# Designing a nanobody against ribosomal protein uS15

The target is bacterial uS15, a protein of the small ribosomal subunit.

Target sequence: MPILKERKWELIRSFQHHDKDTGSPEVQIAILTERINKLTEHMKQNKKDLHSRRGLIAMVNKRKALLDYLKRKNYQKYLEVSEKLNLRVKN

The site combines helical residues (R7, R53, L56, I57, V60, L79, S82 and E83) with loop residues near the C-terminus (N86, L87, R88, V89 and N91). The binder is a nanobody, with three variable loops, CDR1 to CDR3, on a supporting framework.

Starting binder sequence: QVQLVESGGGLVQAGGSLRLSCAASGFTFSSQRMRWYRQAPGKEREWVAAIKSDGSRTYYADSVKGRFTISRDNAKNTVYLQMNSLKPEDTAVYYCNVVLEGSDYRNVNYWGQGTQVTVSA

Here is the predicted structure of the unmutated complex.
């Protein structure tokens, strides 16, 4: 599920370390989370869309990999991102 | 039926203090991380604080560090937010939150109804 260009730039700005930071794990996680949320809502209305389901699973797996990477490299940032995006942090 | 009920909001002058409470039911409270969020008019909901299930660690947004303290009482299934040195920019609806493990690859967020905090200059 695509997201609006304006929304994408809002997410980039809210998580970026500097103005040119568009590829950091934090930014990618934020963009993926927005896409996952939108596709999840789409699929509630279109439960038999197998292409969308495969895409959702791929995005969830990619986000998990980025979160796991961030957790290893910078645990404090991992917590901040997870809290800002309202993601589950296993305790 | 997960239920979160916030209370303790109100109108307070800048520099004042408030203590928010969130009563929880419908899940094993003592095994879950609890969070506070807030949403000011015209803004997106933002994270404020989090606390581990056993209360051993607390985490705060930079904007509230040193002024707010999250705590919990697992015997009462209640999480608290002590807010000191309040500023007009702290004006918002404050929400209690828990994220529970769902089936498949998804987790489910639960929110209370919110409690209004208004800080006058």
């Amino acid at each position: 599920m695509p997201i609006l260009k304006e929304r994408k730039w809002e997410l980039i700005r809210s998580f970026q370390h500097h103005d040119k930071d568009t590829g950091s794990p934090e930014v990618q996680i934020a963009i993926l989370t927005e896409r996952i949320n939108k596709l999840t809502e789409h699929m509630k209305q279109n439960k038999k869309d197998l292409h969308s389901r495969r895409g959702l699973i791929a995005m969830v797996n990619k986000r998990k990999a980025l979160l796991d990477y961030l957790k290893r490299k910078n645990y404090q940032k991992y917590l901040e991102v997870s809290e800002k995006l309202n993601l589950r942090v296993k305790n | 039926q997960v239920q979160l009920v916030e209370s303790g909001g109100g109108l307070v002058q800048a520099g004042g203090s408030l203590r928010l409470s969130c009563a929880a039911s419908g899940f094993t409270f003592s095994s879950q991380r609890m969070r506070w969020y807030r949403q000011a008019p015209g803004k997106e909901r933002e994270w404020v604080a989090a606390i581990k299930s056993d209360g051993s660690r607390t985490y705060y947004a930079d904007s509230v560090k040193g002024r707010f303290t999250i705590s919990r009482d697992n015997a009462k299934n209640t999480v608290y937010l002590q807010m000191n040195s309040l500023k007009p920019e702290d004006t918002a609806v404050y929400y209690c939150n828990v994220v529970l493990e769902g089936s498949d690859y998804r987790n489910v967020n639960y929110w209370g109804q919110g409690t209004q905090v208004t800080v006058s200059a």

Numbering runs sequentially along each chain rather than following an antibody scheme. All structures and outcomes here are computed, not measured. Each mutant is built on, and compared with, the best design so far, called the reference.

## 1. Q32W

Introducing Q32W into the binder lowers its predicted affinity. In CDR1, Q32 hydrogen-bonds to the target's R88, whereas the mutant cannot be placed reliably on the target. Tryptophan lacks glutamine's hydrogen-bond acceptor and may be too bulky here.

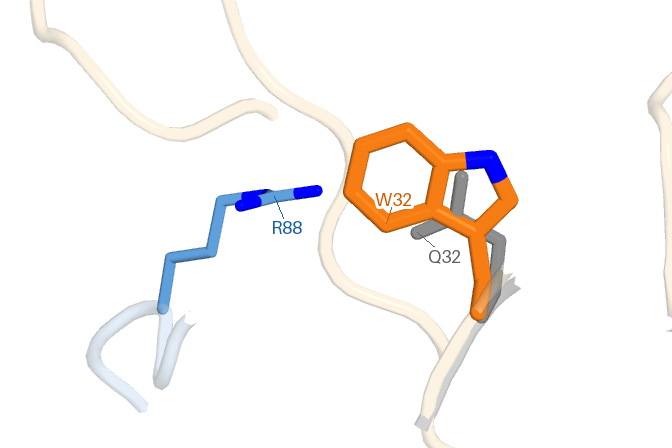
Q32W is overlaid on the earlier pose near the target's R88, with the old side chain gray, the new one orange and target residues blue. The close-ups each come from a single predicted structure, whose polar contacts are dashed; the text counts only contacts that most of the models share.

## 2. N107D

With N107D in place, the binder is predicted to outperform the reference. N107, in CDR3, rests against the target's R88. Aspartate, similar in size but negatively charged, keeps that contact and adds a salt bridge. This pairing seems to outweigh the loss of hydrogen bonds to R88 from the binder's Q32 and V99 backbone. The mutant becomes the reference.

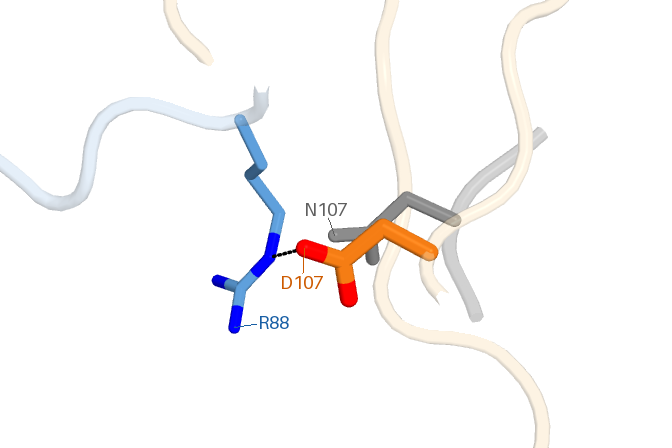
N107D is shown with the target's R88.

## 3. S53L

With S53L, the modelled affinity falls. S53, in CDR2, hydrogen-bonds to N91, the target's last residue, while the leucine mutant has no dependable binding position. Replacing a small hydroxyl-bearing side chain with a larger hydrocarbon probably suits this polar spot poorly.

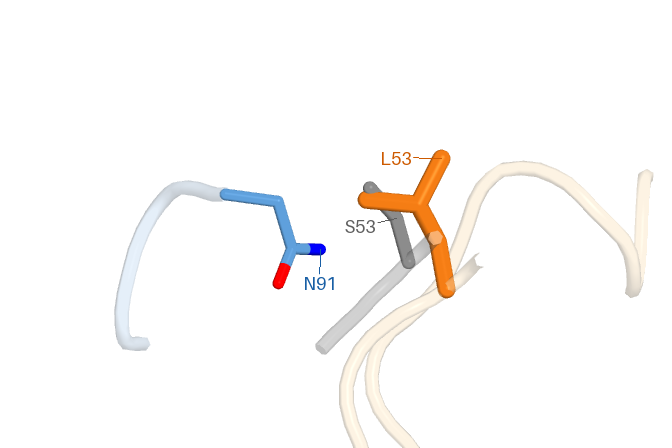
S53L is shown with the target's N91.

## 4. R35K

Predicted affinity after R35K is greatly reduced. R35, in CDR1, lies against the target's E83, forms a salt bridge with it and hydrogen-bonds to the backbone of L87. With lysine, the model finds no convincing complex. The charge is conserved, so arginine's reach and its broad, hydrogen-bonding guanidinium group probably matter.

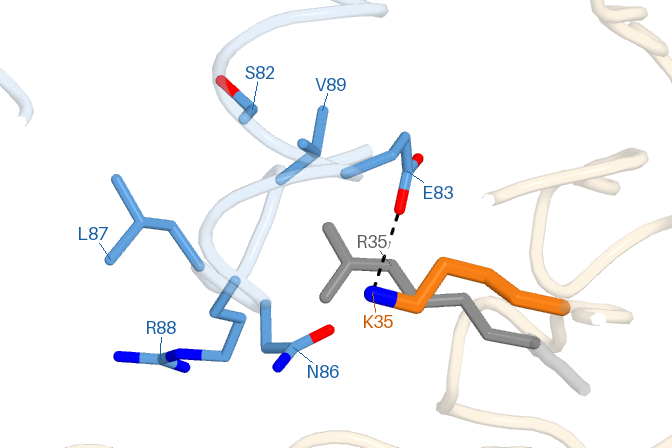
R35K is shown among target residues including E83 and L87.

## 5. R33Q

When R33Q is applied, binding is expected to weaken sharply. R33, also in CDR1, forms its own salt bridge with the target's E83 and leans on V89. The mutant's placement is uncertain. Glutamine is shorter and neutral, so the result suggests that E83 favors a positive partner here too.

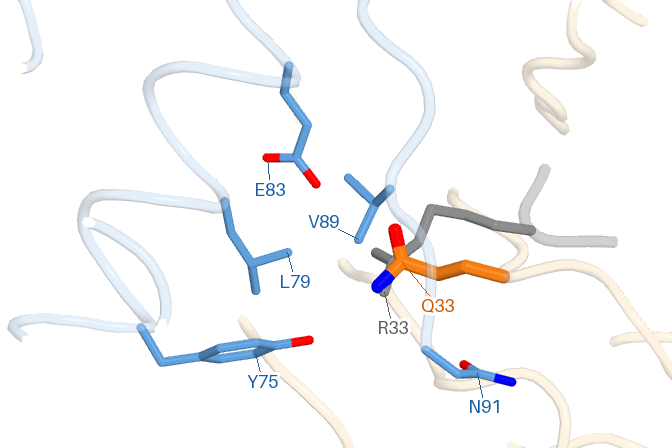
R33Q is shown among target residues including E83 and V89.

## 6. K52L

Introducing K52L lowers the predicted affinity substantially. K52, in CDR2, only grazes the target's N91, yet the leucine mutant yields no trustworthy complex. So light a contact does not explain the loss, though lysine's charge might help near the target's C-terminus.

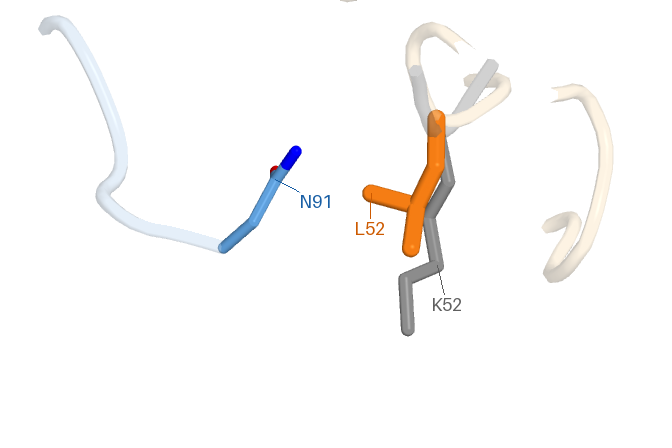
K52L is shown with the target's N91.

## 7. V99E

With V99E in place, the binder is predicted to fall far short of the reference. V99, in CDR3, nestles against the target's L87 and R88, and with glutamate the binding arrangement becomes unclear. An acid near R88 may look attractive, but it probably pays a price for occupying a close, nonpolar contact.

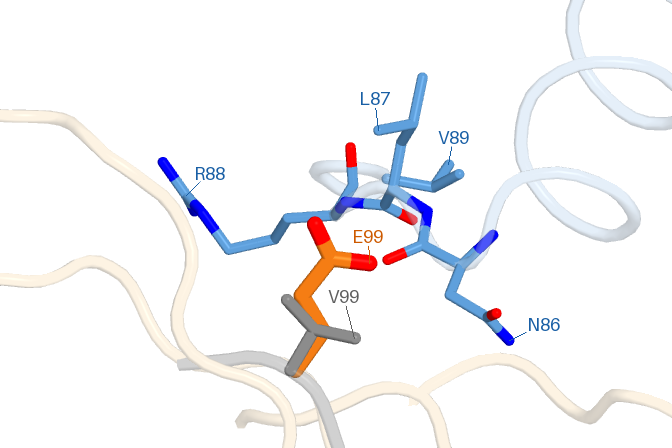
V99E is overlaid on the earlier pose near the target's N86, L87, R88 and V89.

## 8. Y59W

With Y59W, the computed affinity stays about where it was. Tyrosine and tryptophan at this CDR2 position both lie against the target's L79. Either aromatic ring apparently covers the leucine adequately, and the reference keeps Y59.

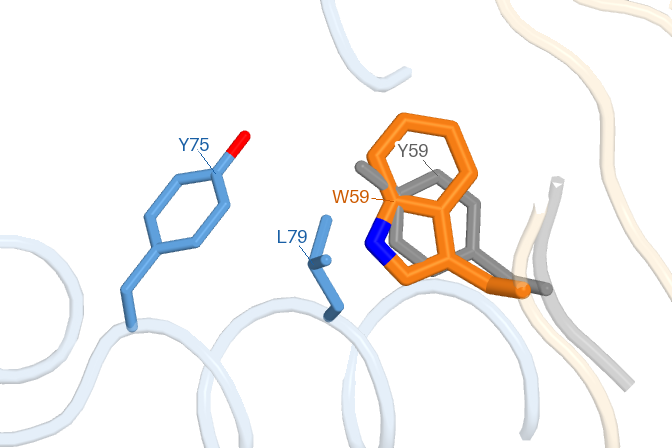
Y59W is shown with the target's Y75 and L79.

## 9. R106Y

Predicted affinity after R106Y is improved. R106, in CDR3, touches the target's T40, whereas the tyrosine has no consistent partner, so the contacts do not explain the gain. Removing a positive charge might help against this basic target, or the loop might settle differently. The mutant becomes the reference, carrying R106Y/N107D.

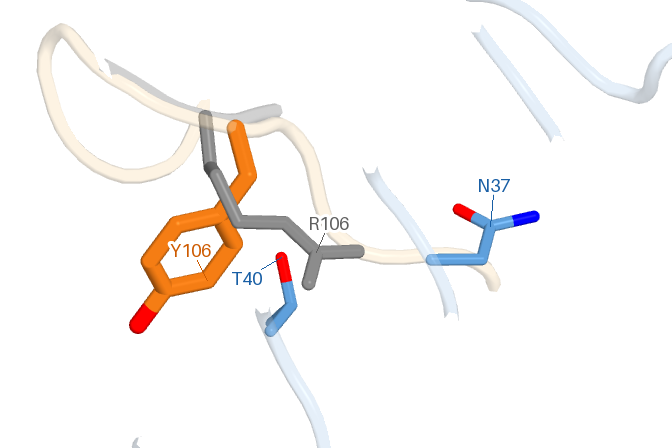
R106Y is shown with the target's N37 and T40.

## 10. G102A

When G102A is applied, binding should remain essentially unchanged. Neither glycine nor alanine at this CDR3 position makes lasting contact with the target, so the extra methyl group seems tolerated. The binder's E101 gains a salt bridge with the target's R88, without a clear net benefit. The reference keeps G102.

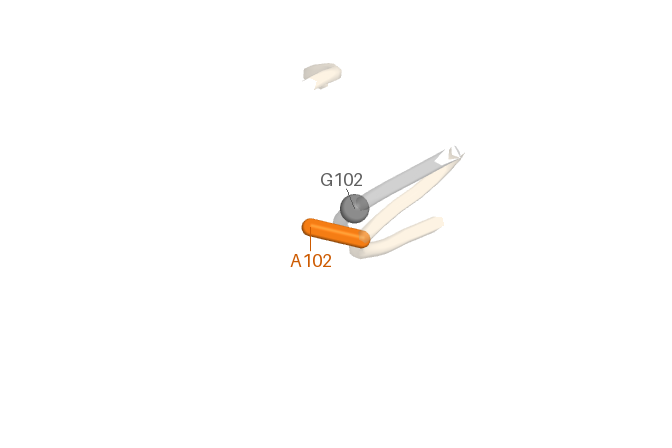
G102A is shown with no target residue close enough to draw.

## 11. R35E

Introducing R35E lowers the predicted affinity drastically. The binder's R35 engages the target's E83 and L87 backbone, while the glutamate mutant has no credible fit. Glutamate cannot donate the hydrogen bond to the backbone and would likely repel E83.

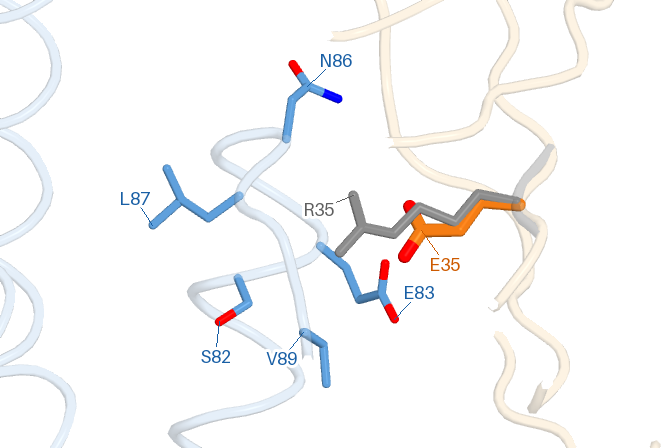
R35E is overlaid on the earlier pose near target residues including E83 and L87.

## 12. Y105R

With Y105R in place, the binder is predicted to underperform the reference. Y105, in CDR3, rests on the target's I57, but arginine finds no stable contact. An aromatic ring plausibly suits this hydrophobic part of the helix better than a charge does. A new salt bridge between the binder's E101 and the target's R88 does not make up the difference.

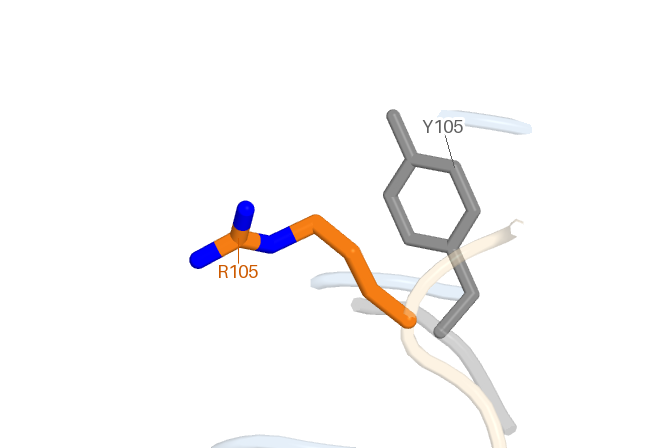
Y105R is shown with the old binder overlaid on the new pose and no target residue near enough to draw.

## 13. D107Y

With D107Y, the modelled affinity falls. Tyrosine still lies against the target's R88 but cannot form aspartate's salt bridge. The binder's Q32 and V99 backbone regain their hydrogen bonds to R88, and its D104 pairs with the target's R53. These gains appear to be worth less than the negative charge at position 107.

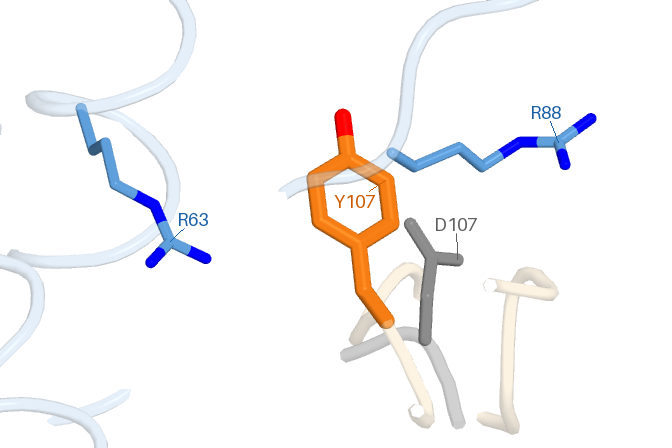
D107Y is shown with the target's R63 and R88.

## 14. R35K

Predicted affinity after R35K, now made on the R106Y/N107D reference, is greatly reduced. This time the complex can be interpreted. Lysine keeps a salt bridge with the target's E83 but loses arginine's packing against it and the hydrogen bond to the L87 backbone. The binder's V99 also loses contact with L87. As mutant 4 suggested, charge alone seems insufficient here.

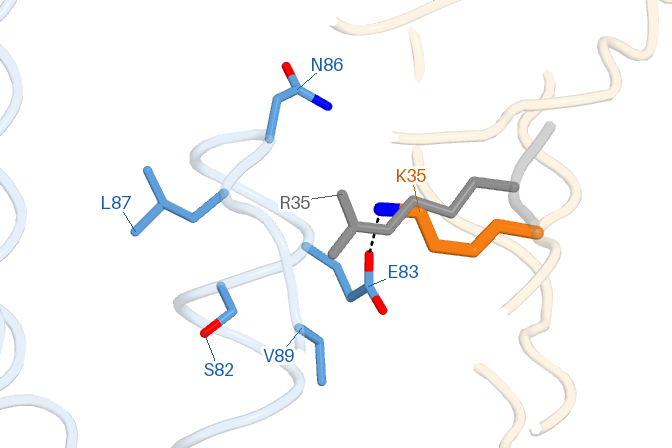
R35K is shown among target residues including S82, E83 and L87.

## 15. D107H

When D107H is applied, binding is expected to weaken. Histidine stays against the target's R88 without the salt bridge. The hydrogen bonds from the binder's Q32 and V99 return, and its R33 reaches the target's N91, while V99 slips away from L87. Asparagine, tyrosine and histidine all trail aspartate, which points to negative charge as the useful feature.

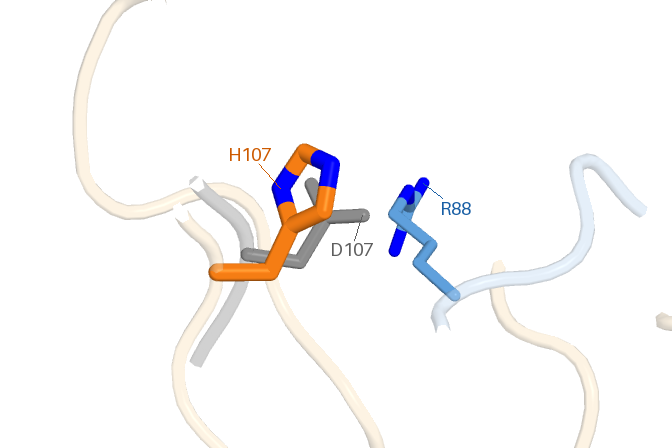
D107H is shown with the target's R88.

## 16. N109S

Introducing N109S raises the predicted affinity. N109, in CDR3, hydrogen-bonds to the backbone of the target's N86, and serine also hydrogen-bonds to that residue. The binder's N97 gains a hydrogen bond to N86, and its V99 shifts from L87 onto N86. The smaller side chain may let these neighbors gather more closely. The mutant becomes the reference.

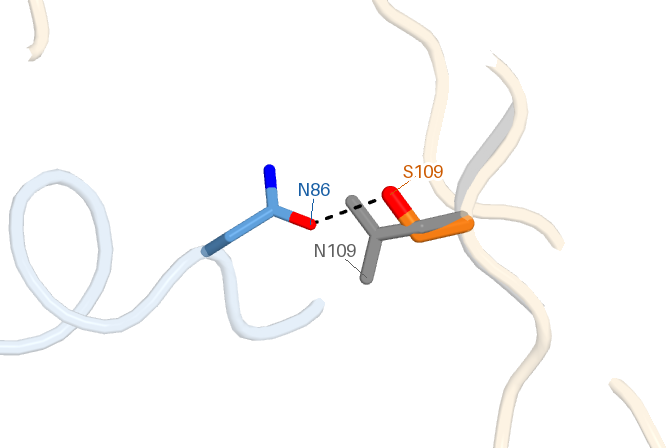
N109S is shown with the target's N86.

## What this target wants from a binder

The best design carries R106Y/N107D/N109S. It is predicted to bind far better than the starting nanobody, although its modelled interface is only moderately certain.

Final binder sequence: QVQLVESGGGLVQAGGSLRLSCAASGFTFSSQRMRWYRQAPGKEREWVAAIKSDGSRTYYADSVKGRFTISRDNAKNTVYLQMNSLKPEDTAVYYCNVVLEGSDYYDVSYWGQGTQVTVSA

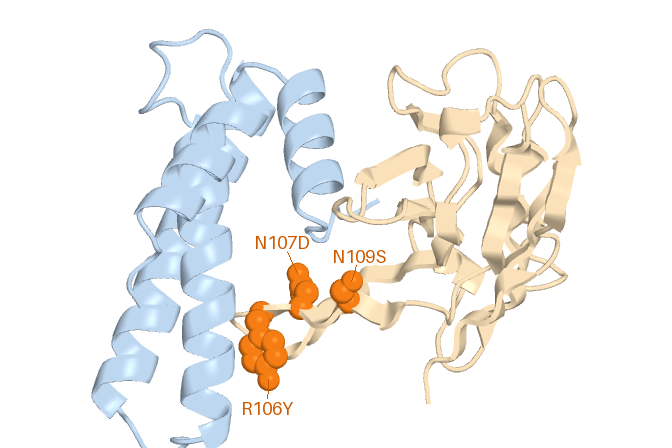
The final complex is shown with the target pale blue, the binder pale orange and the side chains changed from the start as orange spheres.

The predictions favor a binder that meets the target's E83 with arginines at positions 33 and 35, and its R88 with aspartate at 107. Around the target's N86, they favor a small polar serine at 109 and a compact, nonpolar valine at 99. The binder's framework residues Y37, W47 and W111 also contact E83 or N86, and its E44 pairs with the target's R7, but these positions are untested.

On the hydrophobic helix surfaces, the models favor aromatic binder residues: tyrosine at 105 against L56 and I57, and tyrosine or tryptophan at 59 against L79. Near the target's N91, they favor keeping K52 and S53. Tyrosine is preferred to arginine at 106, for reasons the contacts leave open.

The predictions argue against tryptophan at 32, leucine at 52 or 53, glutamate at 99, arginine at 105, and giving up the charge at 33 or 107. At 35, even the conservative change to lysine is expected to be very costly.